# Shaping a minibinder for a Pseudomonas helix-turn-helix protein

A phenylalanine sits in a loop of the target, a Pseudomonas helix-turn-helix protein, between acidic residues and a largely hydrophobic helical surface. A 69-residue minibinder lays its first and third helices across this site. All structures and binding outcomes here are computed predictions, not measurements.

Target sequence: MGCFIPIGVRLREQREGLGMNQTDFASAAGVSRKTLFGYETGERSPDAAALAAWGKLGLDILYVVTGEPIASPLAAGVAAVSGRQPHIDVARLERICGMLEEVALKARKRWPAQKLATISAEVYNALIEDRDFDESRVDRILKLVVNR

Starting binder: SFAELIEAFLRAMRRFLRRNPRGSKRYRRRRARYNFRRLLRRMRRSGLYTRRDVRIARIFYRIVLLIID

The two are predicted to dock like this:
């Protein structure tokens, strides 16, 4: 359902929910206000580094990228009891993005930033949801396809 | 295990892509779909895998498609 709303619209919703104007929000990610405007209008897709920086401020990265919120009924209940909001492990997401960029380079491909961000977020979720996968295993598994 | 099934799928795709380095994108995507459907049938027949597992398997399938494109 959320996947019918463009990424830029979801990004703006999250920014407004955090109570931040475009200037401050752009600064938090190390991008210009013009670049953020391009993200929010859908002219460009946000890169993973920008999303990671905003995640530290409480932006729901998975919602922005995929349209599916991080909070399940169970996760929301745990967060409410603990008195803290769900957070993305930004360092892990950055490493996953790096893995996938390396895969693309070895395959001699240039993936649009939106597709890289989406795939990175989904791999991140797989690491949370399934004990059979850790970052090292995912890295080895992905390299199976591209190694000569 | 689930990870072993994913590894087997990716190894099959690696073998195919090595044997067909100059095949058309349409041919390679069709082969990827065939192998992915085989993975899904194997998972379904076992009865051991959830809808979440299928979503994760599809993530790796989409990565293969991005490599082909």
């Amino acid at each position: 359902m959320g996947c019918f709303i463009p990424i830029g619209v979801r990004l703006r919703e999250q920014r407004e929910g955090l109570g931040m104007n475009q200037t401050d929000f752009a600064s938090a990610a190390g991008v210009s206000r013009k670049t953020l405007f391009g993200y929010e209008t859908g002219e460009r897709s946000p890169d993973a580094a920008a999303l990671a920086a905003w995640g530290k401020l409480g932006l729901d990265i998975l919602y922005v990228v995929t349209g599916e919120p991080i909070a399940s009924p169970l996760a929301a209940g745990v967060a409410a009891v603990s008195g803290r909001q769900p957070h993305i492990d930004v360092a892990r997401l950055e490493r996953i993005c790096g893995m996938l960029e390396e895969v693309a380079l070895k395959a001699r491909k240039r993936w649009p930033a939106q597709k890289l961000a989406t795939i990175s977020a989904e791999v991140y979720n797989a690491l949370i949801e399934d004990r059979d996968f850790d970052e090292s295993r995912v890295d080895r598994i992905l390299k199976l396809v591209v190694n000569r | 295990s689930f990870a072993e099934l994913i590894e087997a799928f990716l190894r099959a795709m690696r073998r195919f892509l090595r044997r067909n380095p100059r095949g058309s994108k349409r041919y390679r995507r069709r082969r990827a779909r065939y192998n992915f459907r085989r993975l899904l049938r194997r998972m379904r027949r076992s009865g051991l895998y959830t809808r979440r597992d299928v979503r994760i398997a599809r993530i790796f399938y989409r990565i293969v498609l991005l490599i082909i494109d």

Residues numbered up to 69 are the binder's, and those from 100 upward are the target's. Each step modifies the running best, initially the starting binder.

## Helix 1 and its neighbours

Arg14 rests on Leu144 and Val145 and hydrogen-bonds to the Asn147 backbone. Were the binder to carry p.Arg14Gly, how would it fare? Likely better, so this becomes the running best. Gly14 only grazes Leu144 and Val145, while Ile6 gains Phe133. Shedding a bulky side chain may let the helix settle differently.

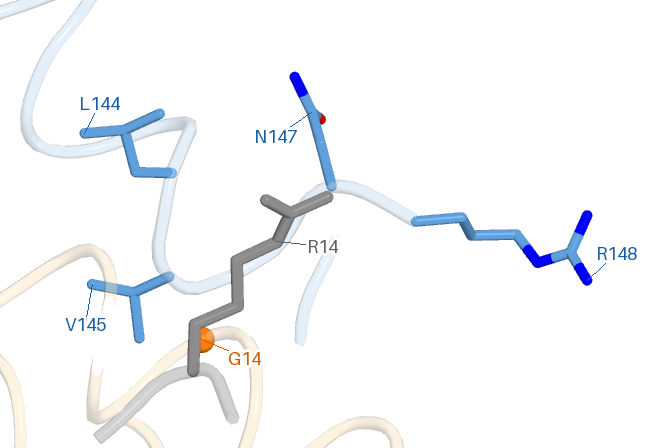
The p.Arg14Gly site near Leu144, Val145 and Asn147, with the old side chain gray, the new residue orange and target residues blue. Each close-up shows one of several predicted models, with close polar atoms joined by dashes; a bond that most other predictions lack is treated as absent in the text.

Glu7 forms a salt bridge with Arg137 and, like Arg11, touches Leu144; Ile59 and Arg62 meet Glu122. Does p.Glu7Ser + p.Arg11Lys + p.Ile59Ala + p.Arg62Lys make the binder less sticky? Yes, predicted binding falls sharply. The lysines preserve the arginines' contacts, but Ser7 loses the bridge and Ala59 hardly reaches Glu122, making those two the likelier causes.

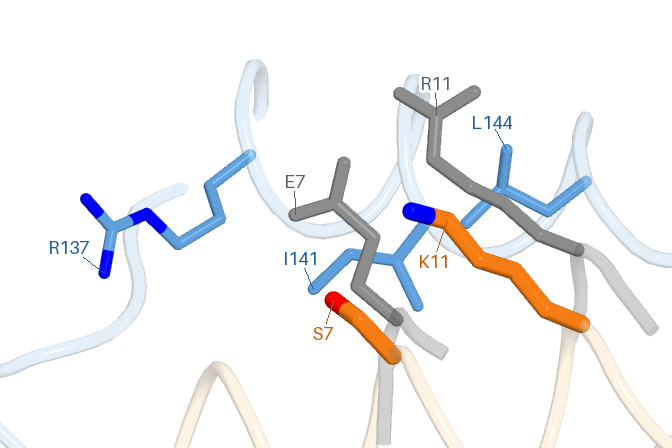
The p.Glu7Ser + p.Arg11Lys sites with Arg137, Ile141 and Leu144.

Phe2 touches Asp130 and Phe133, Glu7 pairs with Arg137, and Phe60 lies against Phe133, Val138 and Leu142. Is p.Phe2Ile + p.Glu7Asp + p.Phe60Leu favourable? No, it is predicted to be strongly unfavourable. Asp7 keeps the bridge, but Ile2 loses steady contact and Leu60 scarcely reaches the target. Losing both rings probably leaves Phe133 poorly covered.

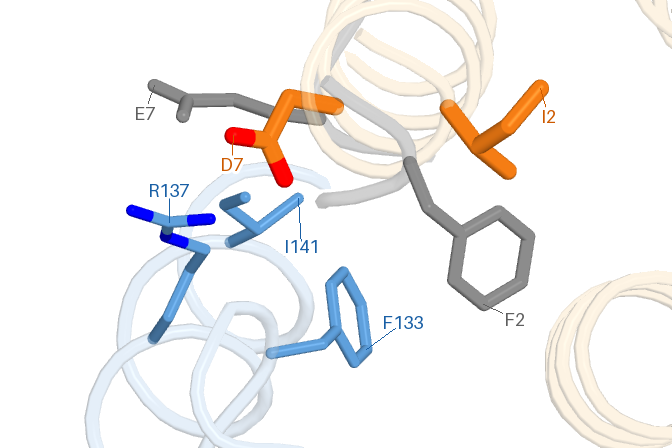
The p.Glu7Asp + p.Phe2Ile sites with Phe133, Arg137 and Ile141, the old binder overlaid on the new pose.

## Helix 3 and the hydrophobic surface

Phe2 meets Asp130 and Phe133, Arg52 meets Glu129, Val64 brushes Val145, and Ile67 contacts Val103, Ala107, Val145 and Val146. True or false: p.Phe2Leu + p.Arg52Phe + p.Val64Leu + p.Ile67Leu changes binding very little. False; predicted binding deteriorates. Leu2 loses Asp130, Phe52 retains Glu129, Leu64 gains Val145 and Leu67 trades Val145 for Trp111. Backbone hydrogen bonds to Trp111 and Lys109 disappear, suggesting a displaced helix end.

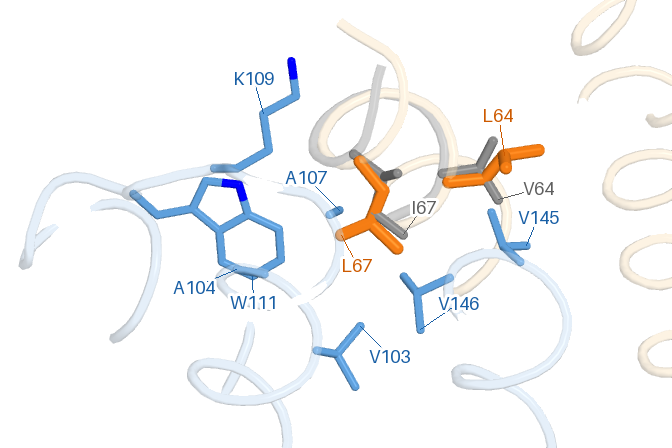
The p.Ile67Leu + p.Val64Leu sites with Val103, Ala107, Trp111, Val145 and Val146.

Ile63 nestles against Ile119 and Leu142. How would p.Ile63Met fare? Likely far worse. Met63 additionally reaches Leu100 and Val123, yet Ala3 loses Arg137 and Glu7 loses Leu144. The longer side chain may wedge the partners apart.

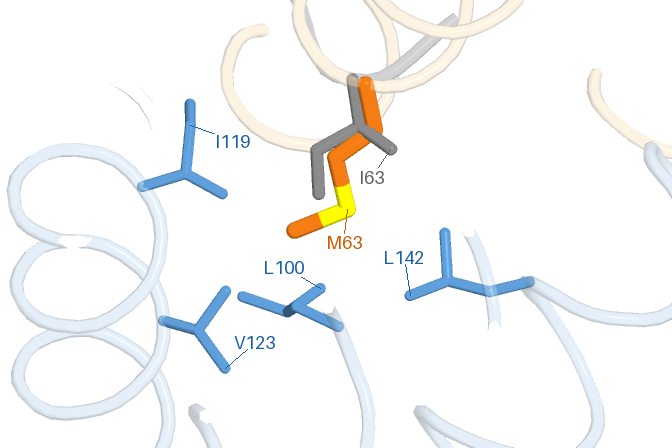
The p.Ile63Met site with Leu100, Ile119, Val123 and Leu142.

Phe2 and Ala3 flank Phe133, Ala3 also touches Arg137, and Leu66 leans on Trp111. Does p.Phe2Leu + p.Ala3Lys + p.Leu66Tyr reduce stickiness? Yes, in the prediction. Tyr66 adds Lys115 and Ile119, but Leu2 loses Asp130 and Lys3 puts positive charge beside Arg137. Repulsion may contribute.

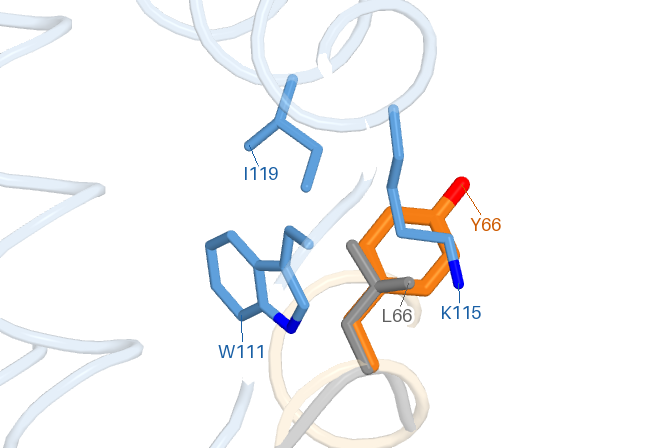
The p.Leu66Tyr site with Trp111, Lys115 and Ile119.

## Along both contact helices

Glu7 bridges to Arg137 and touches Leu144. Is p.Glu7Asp alone favourable? No, the prediction is unfavourable. Asp7 retains the bridge but exchanges Leu144 for Ile141, so glutamate's extra reach seems useful in this arrangement.

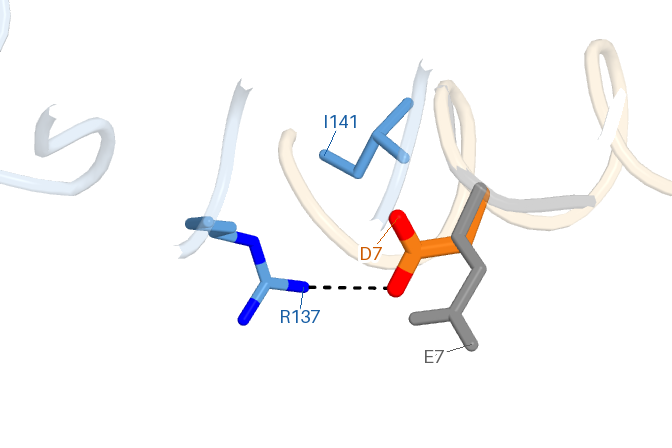
The p.Glu7Asp site with Arg137 and Ile141, the old binder overlaid on the new pose.

Leu10 covers Ile141 and Val145, Arg18 meets Asn147 and Arg148, Arg55 pairs with Glu129, and Ile59 touches Glu122. True or false: p.Leu10Lys + p.Arg18Phe + p.Arg55Asn + p.Ile59Phe matters little. False; predicted binding deteriorates greatly. No reliable bound arrangement emerges, so new contacts are unknown. Placing lysine against hydrophobic residues and removing a salt bridge are plausible costs.

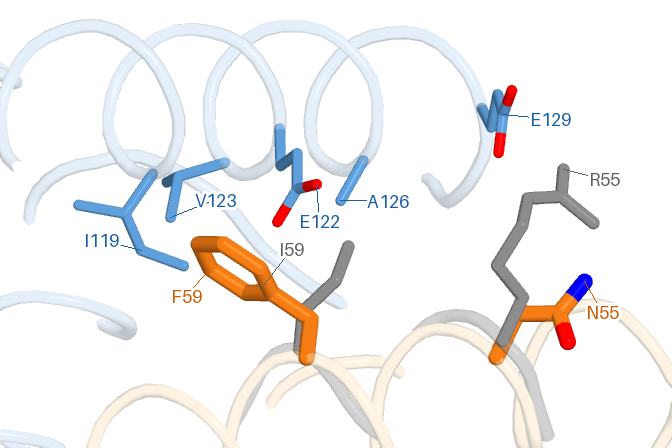
The p.Ile59Phe + p.Arg55Asn sites near Glu122, Ala126 and Glu129, the variant overlaid on the earlier pose.

Asp53 lies near the like-charged Asp130, Ile56 touches Ala126 and Asp130, and Val64 brushes Val145. How would p.Asp53Glu + p.Ile56Leu + p.Val64Ala fare? Likely far worse. Glu53 still faces Asp130, Leu56 trades Asp130 for Phe133, and Ala64 contacts Val145. Ala3 and Ile6 both lose Phe133, so helix 1 may be dislodged.

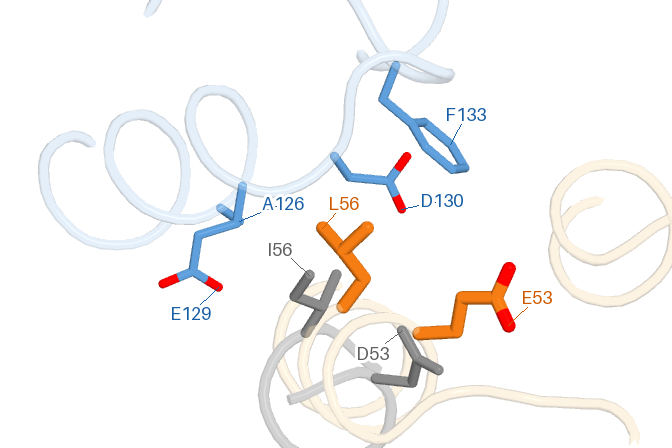
The p.Ile56Leu + p.Asp53Glu sites with Ala126, Asp130 and Phe133.

Leu17 grazes Val145, Arg52 touches Glu129, and Asp69 makes a backbone hydrogen bond with Lys109. Does p.Leu17Val + p.Arg52Ile + p.Asp69Tyr lessen stickiness? Yes, the predicted drop is large. Ile52 and Tyr69 keep those contacts, while Val17 loses its own. The backbone bonds of Leu66 to Trp111 and Ile68 to Lys109 vanish, perhaps loosening the binder's tail.

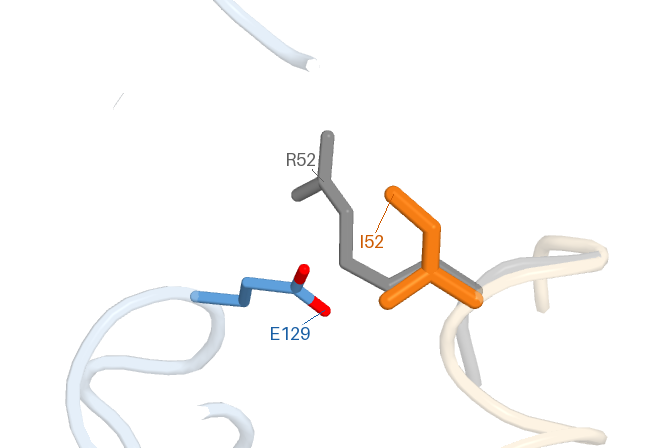
The p.Arg52Ile site beside Glu129.

## Around the target's Phe133

Ile6 rests against Phe133. Is p.Ile6Trp favourable? No, it is predicted to be very harmful. Trp6 makes no lasting target contact, and distant Leu66 loses its bond to Trp111. The large ring probably does not fit here.

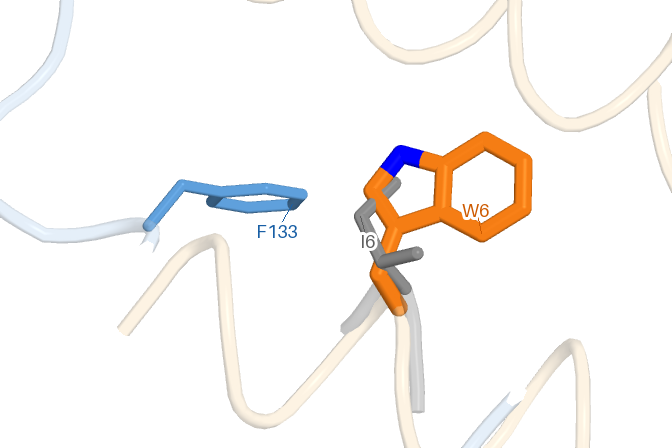
The p.Ile6Trp site near Phe133, the old binder overlaid on the new pose.

Ala3 touches Phe133 and Arg137, Leu10 covers Ile141 and Val145, and Arg52 meets Glu129. True or false: p.Ala3Phe + p.Leu10Ala + p.Arg52Leu changes little. False; predicted binding improves greatly, and all three carry forward. Phe3 adds Asp132, Ala10 contacts Ile141 and Leu144, and Leu52 adds Asp130. Ile6 and Phe60 gain Ile141, while Phe2 and Ile6 leave Phe133 and Glu7 leaves Arg137. A ring at 3 and less bulk at 10 may reseat the helix, though credit cannot be apportioned.

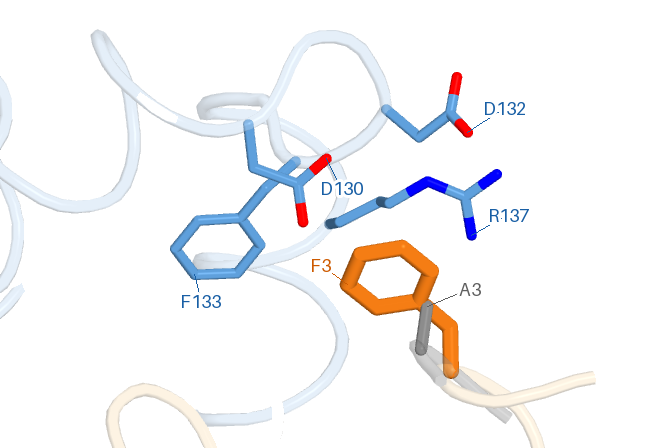
The p.Ala3Phe site with Asp132, Phe133 and Arg137.

Glu7 now pairs with Arg140 and touches Leu144. How would p.Glu7Asp fare here? Likely on par, so the running best keeps Glu7. Asp7 preserves both contacts, which may explain why the same substitution is now tolerated.

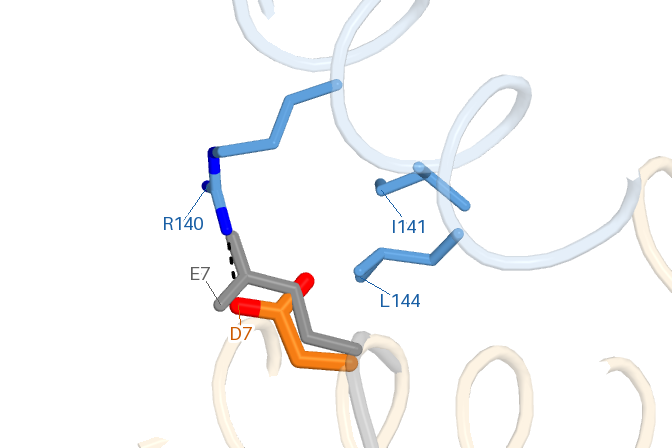
The p.Glu7Asp site with Arg140, Ile141 and Leu144.

## The core and its edges

Arg11 touches Leu144, Ile56 meets Asp130 and Phe133, and Val64 rests on Val145. Does p.Arg11Gln + p.Ile56Leu + p.Val64Lys make the binder less sticky? Yes, far less in the model. The binder docks differently: Gln11 skims Lys106, Leu56 contacts Phe133, Val138 and Ile141, and Lys64 hydrogen-bonds to the Val145 and Arg148 backbones. Charge at a hydrophobic contact may drive the move.

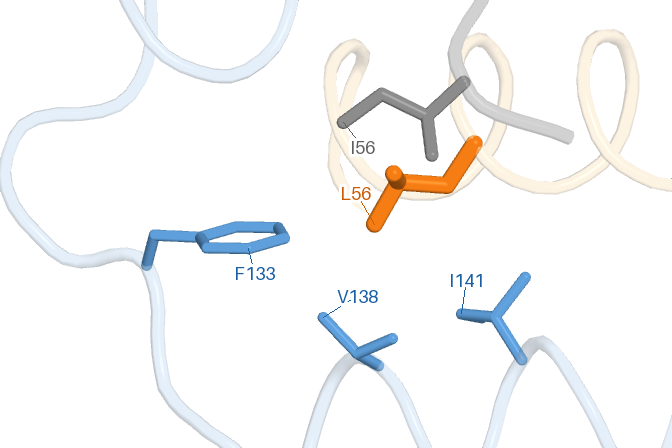
The p.Ile56Leu site with Phe133, Val138 and Ile141, the old binder overlaid on the new pose.

Arg33 and Arg51 have no steady target contacts, Arg62 touches Ile119 and pairs with Glu122, and Leu66 meets Trp111. Is p.Arg33Leu + p.Arg51Pro + p.Arg62Lys + p.Leu66Met favourable? Yes, by prediction, and all four join the running best. Leu33 and Pro51 remain off the interface, Lys62 keeps the bridge, and Met66 adds Lys115 and Ile119. Flexible methionine may suit this edge, although Tyr66 reached the same residues in a poorer variant.

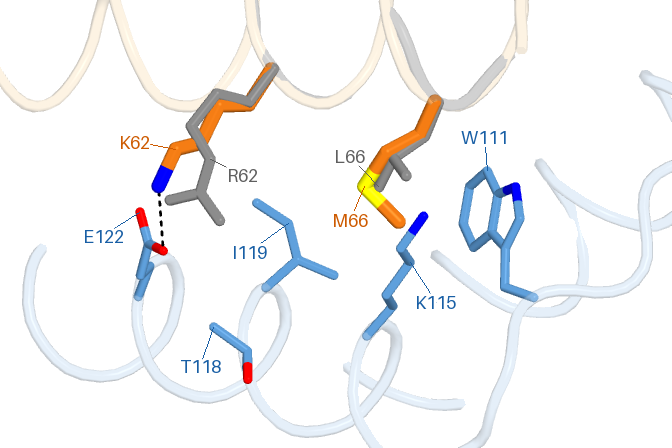
The p.Leu66Met + p.Arg62Lys sites with Trp111, Lys115, Ile119 and Glu122.

Phe3 contacts Asp132, Phe133 and Arg137, Arg55 pairs with Glu129, and Phe60 contacts Phe133, Ile141 and Leu142. True or false: p.Phe3Tyr + p.Arg55Gln + p.Phe60Asp makes little difference. False; predicted binding deteriorates severely. The binder shifts, Tyr3 hydrogen-bonds to Arg137 but leaves Phe133, Gln55 loses the bridge, and Asp60 abandons the ring's partners. A carboxylate in the hydrophobic core is the likeliest cost.

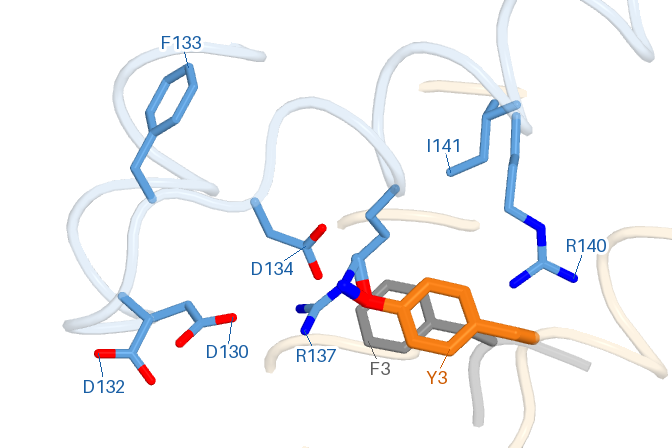
The p.Phe3Tyr site with Asp132, Phe133 and Arg137.

Arg11 now only brushes Leu144. How would p.Arg11His fare? Likely on par, and Arg11 stays. His11 makes the same glancing contact, suggesting a peripheral position.

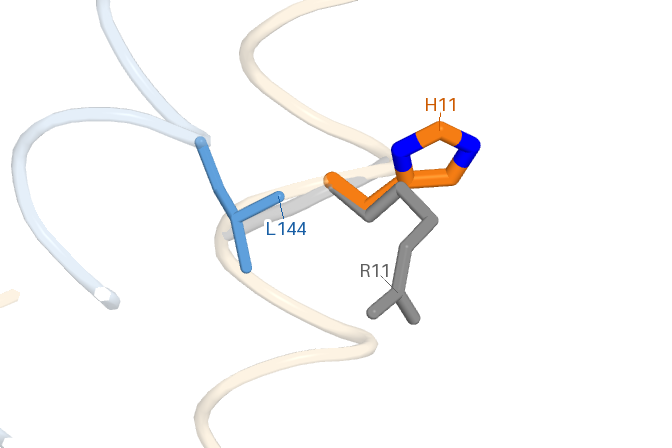
The p.Arg11His site beside Leu144.

## What this target wants

The best design carries p.Ala3Phe + p.Leu10Ala + p.Arg14Gly + p.Arg33Leu + p.Arg51Pro + p.Arg52Leu + p.Arg62Lys + p.Leu66Met. It is predicted to bind far better than the start, with a confidently modelled interface.

Final binder: SFFELIEAFARAMGRFLRRNPRGSKRYRRRRALYNFRRLLRRMRRSGLYTPLDVRIARIFYKIVLMIID

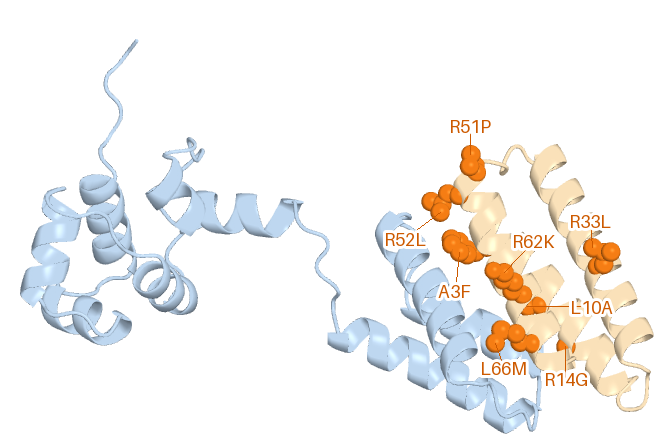
The final complex, target pale blue and binder pale orange, with side chains that differ from the start as orange spheres.

The predictions favour phenylalanines at binder positions 3 and 60 around the target's Phe133, with isoleucines at 6, 56, 63 and 67 and valine at 64 along the hydrophobic surface. They favour small residues at 10 and 14, facing Leu144, and accommodate Leu52 and Met66 at the edges. At the rim, the best design pairs an acid at 7 with Arg140, Arg55 with Glu129 and Lys62 with Glu122, and its tail keeps backbone bonds to Trp111 and Lys109.

The clearest things to avoid, each tested alone, are tryptophan at 6 and methionine at 63. Combined substitutions also argue, less firmly, against lysine at 3, 10 or 64, leucine at 56, and losing the ring at 60.